Student: The target is the carrier domain-containing protein from Alkalilimnicola ehrlichii.

Target sequence: MNIEALARAKTTETSQMDLLSRQVEELISHVLGRTLTISPEKRLAEDLHFDSLKMFDLMMLLEEKFDILIPVGEIYHIETVHDLVQAVANLDPQLEPTDMQA

Starting minibinder: PSKSDIIKMDMQLFILDVYIEILKILMKEDPEVPIYKEVYEEVKRDRKEATLENIEEILDRLGKKMNEIVKKVGEPPYKKILKEVKKILEKQ

Modelled complex:
Amino acid sequence: MNIEALARAKTTETSQMDLLSRQVEELISHVLGRTLTISPEKRLAEDLHFDSLKMFDLMMLLEEKFDILIPVGEIYHIETVHDLVQAVANLDPQLEPTDMQA
Amino acid sequence: PSKSDIIKMDMQLFILDVYIEILKILMKEDPEVPIYKEVYEEVKRDRKEATLENIEEILDRLGKKMNEIVKKVGEPPYKKILKEVKKILEKQ
């Protein structure tokens, strides 16, 4: 194992999370009907003003795009953009788990 | 209660409404599966009794009830069902 391989692996992992965040933000912008720069700490309902139907639309789009099902026990905890990104990362079988152990 | 608490509860109540409609569709399509009706009636009662103080407990129970459905009869076909549920709720 060499130092260059370790550096590339670390850079790749960061890029995967950045890409995921951008994909989630694109779906948020799509539902809102405009292009926005969205901070991860923004709350979907309180700060981005999602109503219930927009939230429902967003959740359906996320589940279709990433081919995941978010259990209701996890859905009601989602408040921020970061919470959404984390939920997708934990459930998407195509992503490498960052903190998971077998 | 804060404005944030009220906004959050409105979203949480909507989650209950979504799952009530999901359960109605499941009962209609598979009337011989008794757990669908059992859970439906429990969730409808919980929806009527929901308050700021108990809504998180109600949602935890909903999650456990849906997990029990998955254990006994398998994962509902959510992609198909949610499209129908959206149409129903948009009319309201």

Tutor: All structures and binding effects here are computed, and would need experiments to confirm them.

Student: Binder Tyr19, in helix 1, rests against target Val72. Could Tyr19Trp give a tighter hold?

Tutor: No, the predicted hold is far looser. Tryptophan reaches target Leu69 as well as Val72, but binder Glu75 leaves Leu69 and binder Lys8 loses its salt bridge to target Glu79. The bigger ring may unsettle this interface. The starting design remains our template, the best so far.

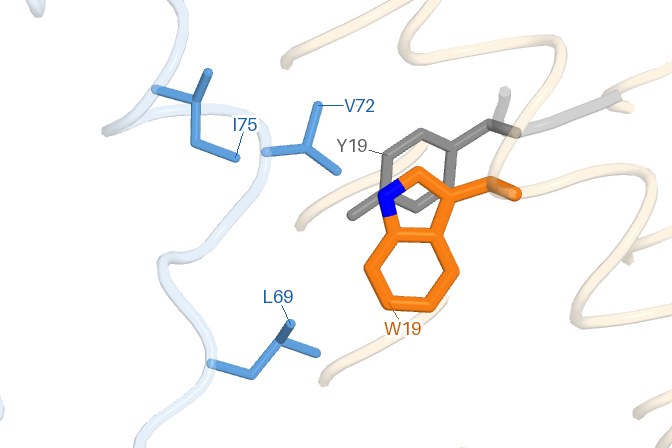
Tyr19Trp beside target Leu69, Val72 and Ile75, with the old side chain gray, the new one orange and target residues blue. Only one of the repeated predictions is pictured each time, with dashes for its possible hydrogen bonds; only those that persist from model to model count as bonds in the text.

Student: Binder Gln12 grazes target Tyr76, while binder Val43, in helix 2, has no steady target contact. What is the effect of Gln12Phe with Val43Ile?

Tutor: Positive, as predicted. Phe12 lies against target Tyr76, and binder Ile15 and Val18 gain contact with target Val72. Pairing aromatic rings plausibly helps, though Ile43 could contribute from within the binder. Both swaps enter the template.

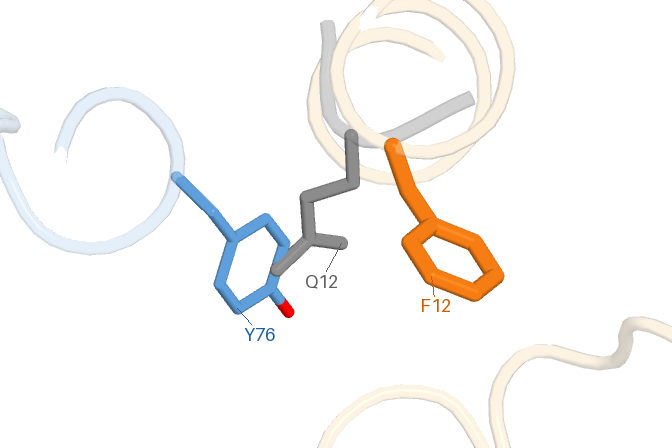
Gln12Phe beside target Tyr76.

Student: Binder Met11 nestles among target Ser52, Met55 and Ile75. Does Met11Phe reduce affinity?

Tutor: No, predicted affinity stays about level. The ring keeps those partners and adds target Met59, but binder Ile15 loses target Val72 and Tyr76. Gains and losses seem to cancel, and the template keeps methionine.

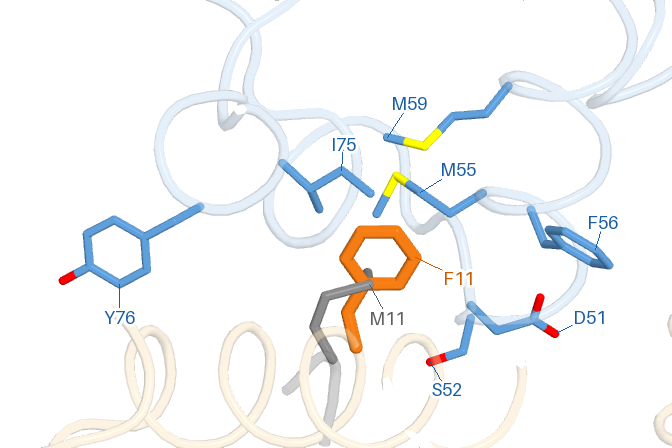
Met11Phe among target Ser52, Met55, Met59 and Ile75.

Student: Binder Phe14 touches target Ser52, Leu53 and Phe56. Binder Lys79, in helix 4, forms a salt bridge with target Asp67 and touches Leu69. Is Phe14Ser with Lys79Met likely to hurt the interaction?

Tutor: Yes, it is predicted to hurt. Ser14 only brushes target Ser52, Met79 meets target Met60 instead, and the binder shifts. Losing either the aromatic ring or the charge pair could be responsible.

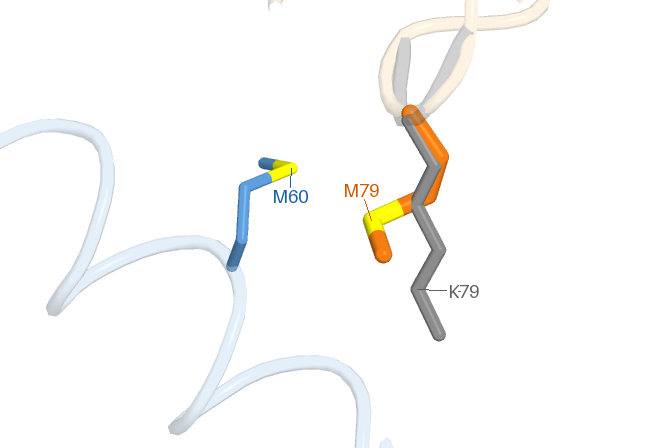
Lys79Met near target Met60, with the old binder overlaid on the new pose.

Student: In this template, binder Tyr19 touches target Val72 and hydrogen-bonds to the backbone of Val72 and Gly73. How does the Tyr19Asn design fare?

Tutor: Far worse, by prediction. Asparagine hardly reaches target Val72, and binder Val18 loses that residue too. It is probably too short to replace the ring's packing or the hydrogen bonds.

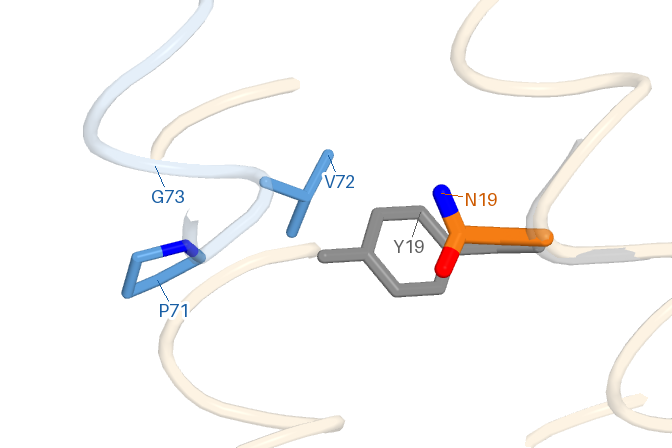
Tyr19Asn beside target Pro71, Val72 and Gly73.

Student: Phe14Leu alone replaces the binder ring lying across target Ser52, Leu53 and Phe56. Does this design bind less or more avidly than the template?

Tutor: Much less avidly, the prediction says. Leucine retains only target Phe56. Being hydrophobic is apparently insufficient here, where a broad, flat ring can span more of the target helix.

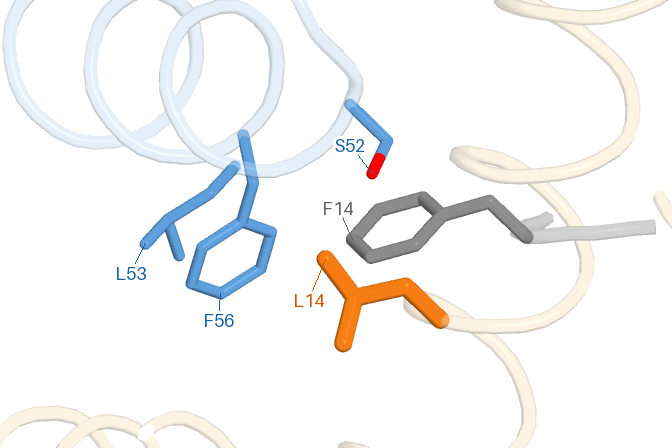
Phe14Leu facing target Ser52, Leu53 and Phe56.

Student: Binder Leu59, in helix 3, leans on target Tyr76. Could Leu59Val tighten the hold?

Tutor: No, the modelled hold is much looser. Valine touches target Val72 and Tyr76, but binder Ile15 loses both, and binder Met11 loses target Ile75. A shorter side chain, branched near the backbone, may disturb how the neighbouring helix sits.

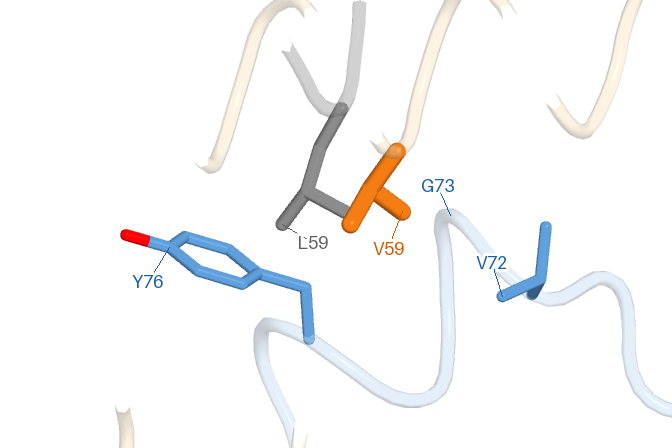
Leu59Val near target Val72, Gly73 and Tyr76.

Student: Binder Val18 contacts target Phe56 and Val72, while binder Glu56 skims target Tyr76 and His77. What effect does Val18Met with Glu56Val have on binding?

Tutor: A strongly negative one, as computed. Met18 keeps only target Phe56, Val56 meets target Val72, Gly73 and Tyr76, and the binder sits in a different arrangement. Extra length at 18 or a new greasy patch at 56 might cause that, but their effects cannot be separated.

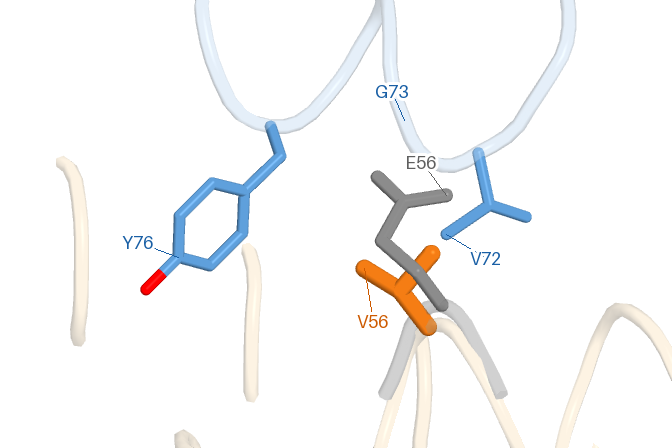
Glu56Val near target Val72, Gly73 and Tyr76, with the old binder overlaid on the new pose.

Student: Binder Ile7 touches target Glu46, and binder Met11 touches target Ser52, Met55 and Ile75. Does Ile7Phe with Met11Gln lower affinity?

Tutor: Yes, predicted affinity falls sharply. Phe7 moves to target Ala45 and Asp51, while Gln11 makes only glancing contacts. A polar amide probably suits that largely nonpolar patch poorly, although the swap at 7 may share the blame.

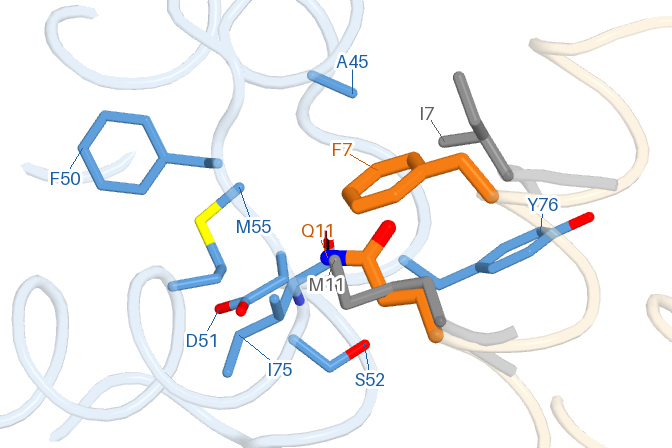
Met11Gln and Ile7Phe among target Ala45, Asp51, Ser52, Met55 and Ile75.

Student: Tyr19Gln replaces the binder tyrosine bonded to the target backbone at Val72 and Gly73. Is that likely to hurt?

Tutor: Yes, it is expected to hurt badly. Glutamine still rests on target Val72, but the hydrogen bonds disappear. As with asparagine, binder Met11 loses target Ile75 and binder Val18 loses target Val72, suggesting an amide cannot support the surrounding packing.

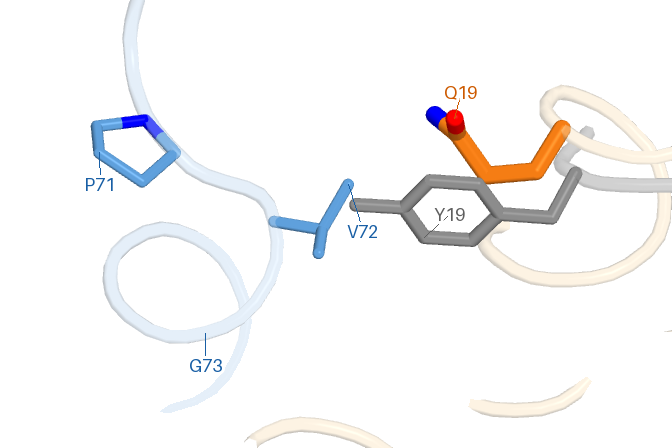
Tyr19Gln beside target Pro71, Val72 and Gly73.

Student: Returning to binder Met11, amid target Ser52, Met55 and Ile75, how does Met11Tyr fare against the template?

Tutor: It fares worse in the predictions. Tyrosine keeps those partners, but binder Ile15 loses target Val72 and Tyr76. Phenylalanine caused that loss too, yet reached target Met59, so perhaps the added hydroxyl stops the ring settling as well.

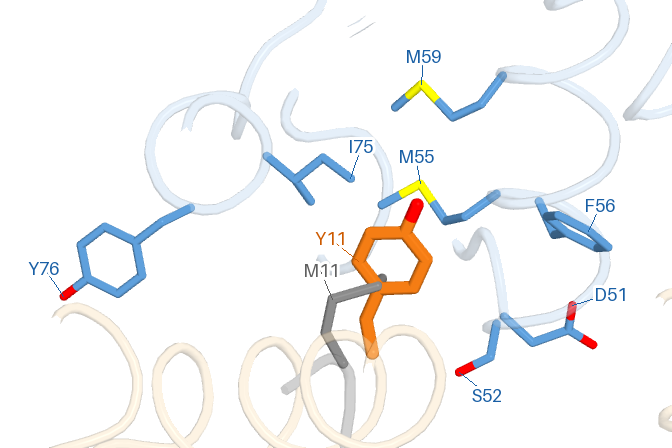
Met11Tyr among target Ser52, Met55, Met59 and Ile75.

Student: In binder helix 4, Lys83 touches target Met60 and Val85 touches target Phe56. Does Lys83Arg with Val85Ala bind less or more avidly?

Tutor: Far less avidly, as modelled. Arg83 forms a salt bridge with target Glu64, but Ala85 has no lasting contact and the binder shifts. Uncovering part of target Phe56 may be costly, or the new charge pair may pull the binder aside.

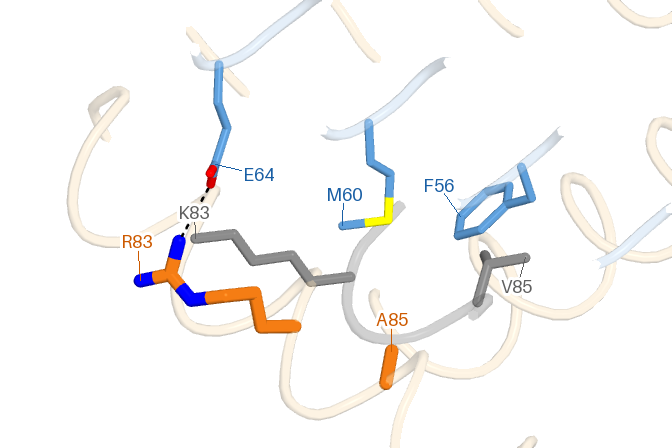
Lys83Arg and Val85Ala near target Phe56, Met60 and Glu64.

Student: Binder Asp10 just brushes target Ser52, and binder Leu82 presses on target Phe56 and Met60. Could Asp10Glu with Leu82Met give a tighter hold?

Tutor: No, the predicted hold stays similar. Glu10 remains peripheral and Met82 keeps leucine's partners, though binder Lys83 loses target Met60. Flexible methionine can probably fill much the same space. The template is unchanged.

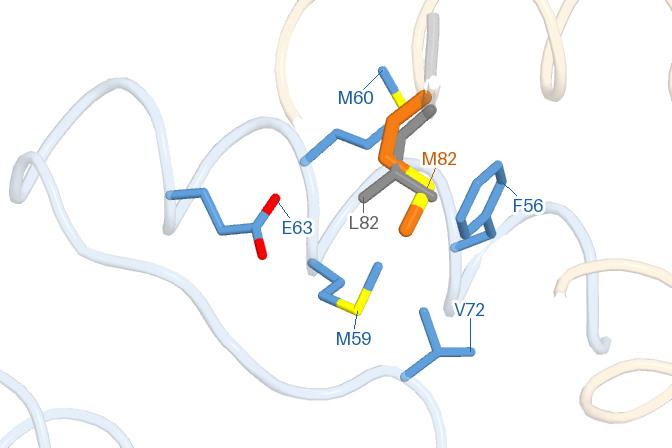
Leu82Met beside target Phe56, Met59 and Met60.

Student: At that same contact with target Phe56 and Met60, what is the effect of Leu82Ile?

Tutor: Strongly negative, by prediction. Isoleucine keeps the same partners, so the contacts do not explain it. Unlike leucine and methionine, it branches next to the backbone, which might fit this helical site poorly.

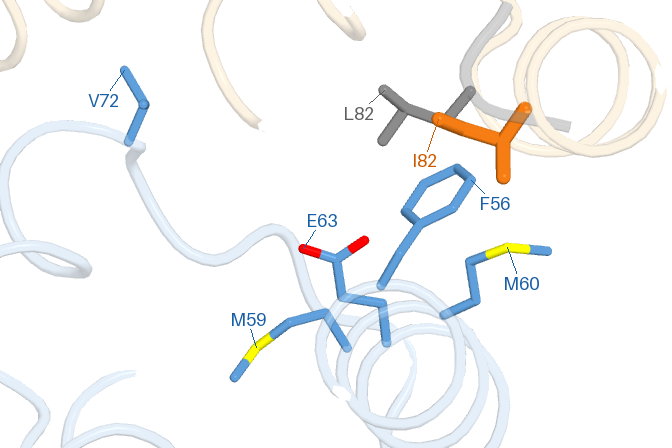
Leu82Ile beside target Phe56, Met59 and Met60.

Student: Binder Phe14 covers target Ser52, Leu53 and Phe56, and binder Val18 spans target Phe56 and Val72. Does Phe14Trp with Val18Ala reduce affinity?

Tutor: Yes, computed affinity drops steeply. Trp14 keeps its predecessor's partners, but Ala18 loses target Val72, and binder Tyr19 loses its hydrogen bond to target Gly73. Enlarging one side chain apparently fails to offset shrinking its neighbour, and either could be at fault.

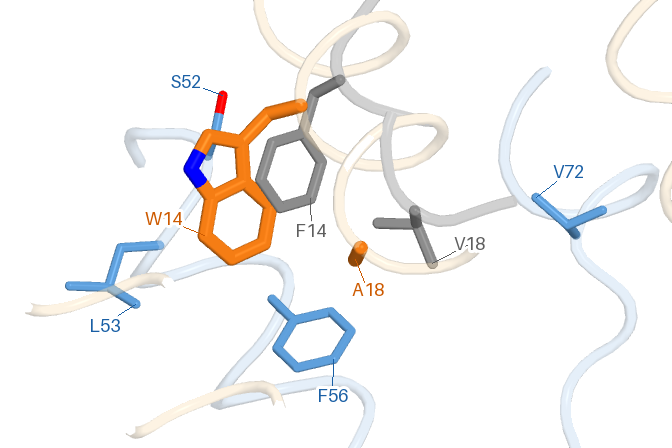
Phe14Trp and Val18Ala facing target Ser52, Leu53, Phe56 and Val72.

Student: The template's Tyr19 touches target Val72 and bonds to the backbone there and at Gly73. With Phe12 and Ile43 now in the binder, is Tyr19Trp likely to hurt?

Tutor: No, it is predicted to help, and this design becomes the template. Trp19 gives up those bonds and lies against target Gly73, whose lack of a side chain may leave room for a wide ring. Binder Glu56 gains packing with target Tyr76, and binder Lys79 hydrogen-bonds to the backbone of target Ile68. The same swap fared far worse in the starting design, so the intervening swaps presumably alter how the ring fits.

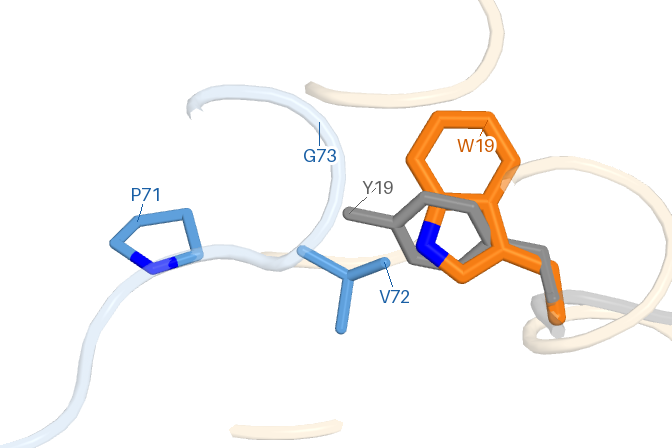
Tyr19Trp beside target Pro71, Val72 and Gly73.

Student: Binder Leu59 still rests on target Tyr76. How does Leu59Glu fare against this template?

Tutor: Far worse, according to the prediction. Glutamate leaves target Tyr76 to touch and hydrogen-bond with target His77, and binder Glu56 loses Tyr76 too. The polar contact seemingly cannot repay the lost packing around that ring.

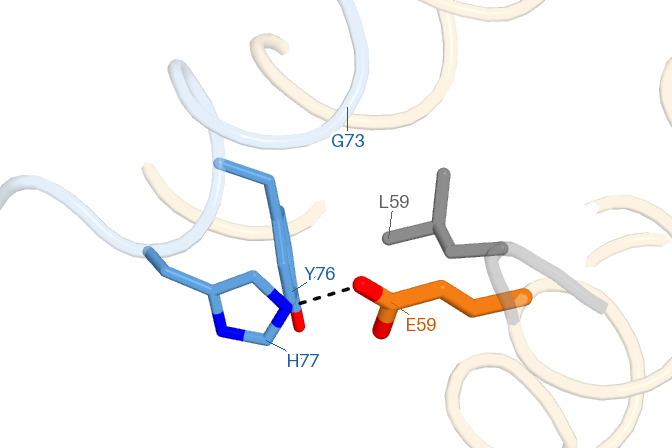
Leu59Glu near target Gly73, Tyr76 and His77.

Student: Which design is best overall?

Tutor: The one carrying Gln12Phe, Val43Ile and Tyr19Trp. It is predicted to bind far better than the start, with a confidently modelled interface.

Final sequence: PSKSDIIKMDMFLFILDVWIEILKILMKEDPEVPIYKEVYEEIKRDRKEATLENIEEILDRLGKKMNEIVKKVGEPPYKKILKEVKKILEKQ

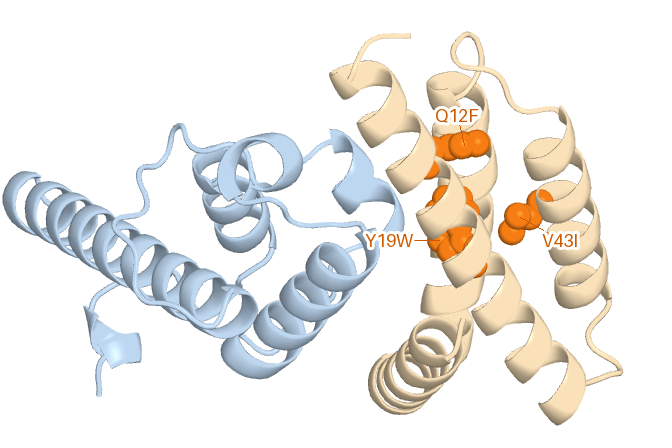
The final complex, with the target pale blue, the binder pale orange and side chains that differ from the start as orange spheres.

Student: What does this target want from a binder?

Tutor: The predictions favor closely fitted nonpolar contact with two helical stretches of the target. For the stretch around Phe56 and Met60, they favor binder Phe14, Val18 and Val85, with leucine or perhaps methionine at 82. Binder position 11, between target Met55 and Ile75, suits methionine or phenylalanine.

For the stretch from target Val72 to Tyr76, they favor binder Ile15, Leu59 and Phe12, the last seen only alongside Ile43. Binder position 19 does best with an aromatic ring: tyrosine at first, tryptophan once that pair is present. Binder Lys79 and Lys86 add salt bridges to target Asp67 and Asp57, respectively.

In the binder, the predictions argue against amides at 19, smaller side chains at 14, polar groups at 11, valine or glutamate at 59, and isoleucine at 82. They favor preserving existing packing over trading it for a new polar contact, and judging each swap in the design that will carry it.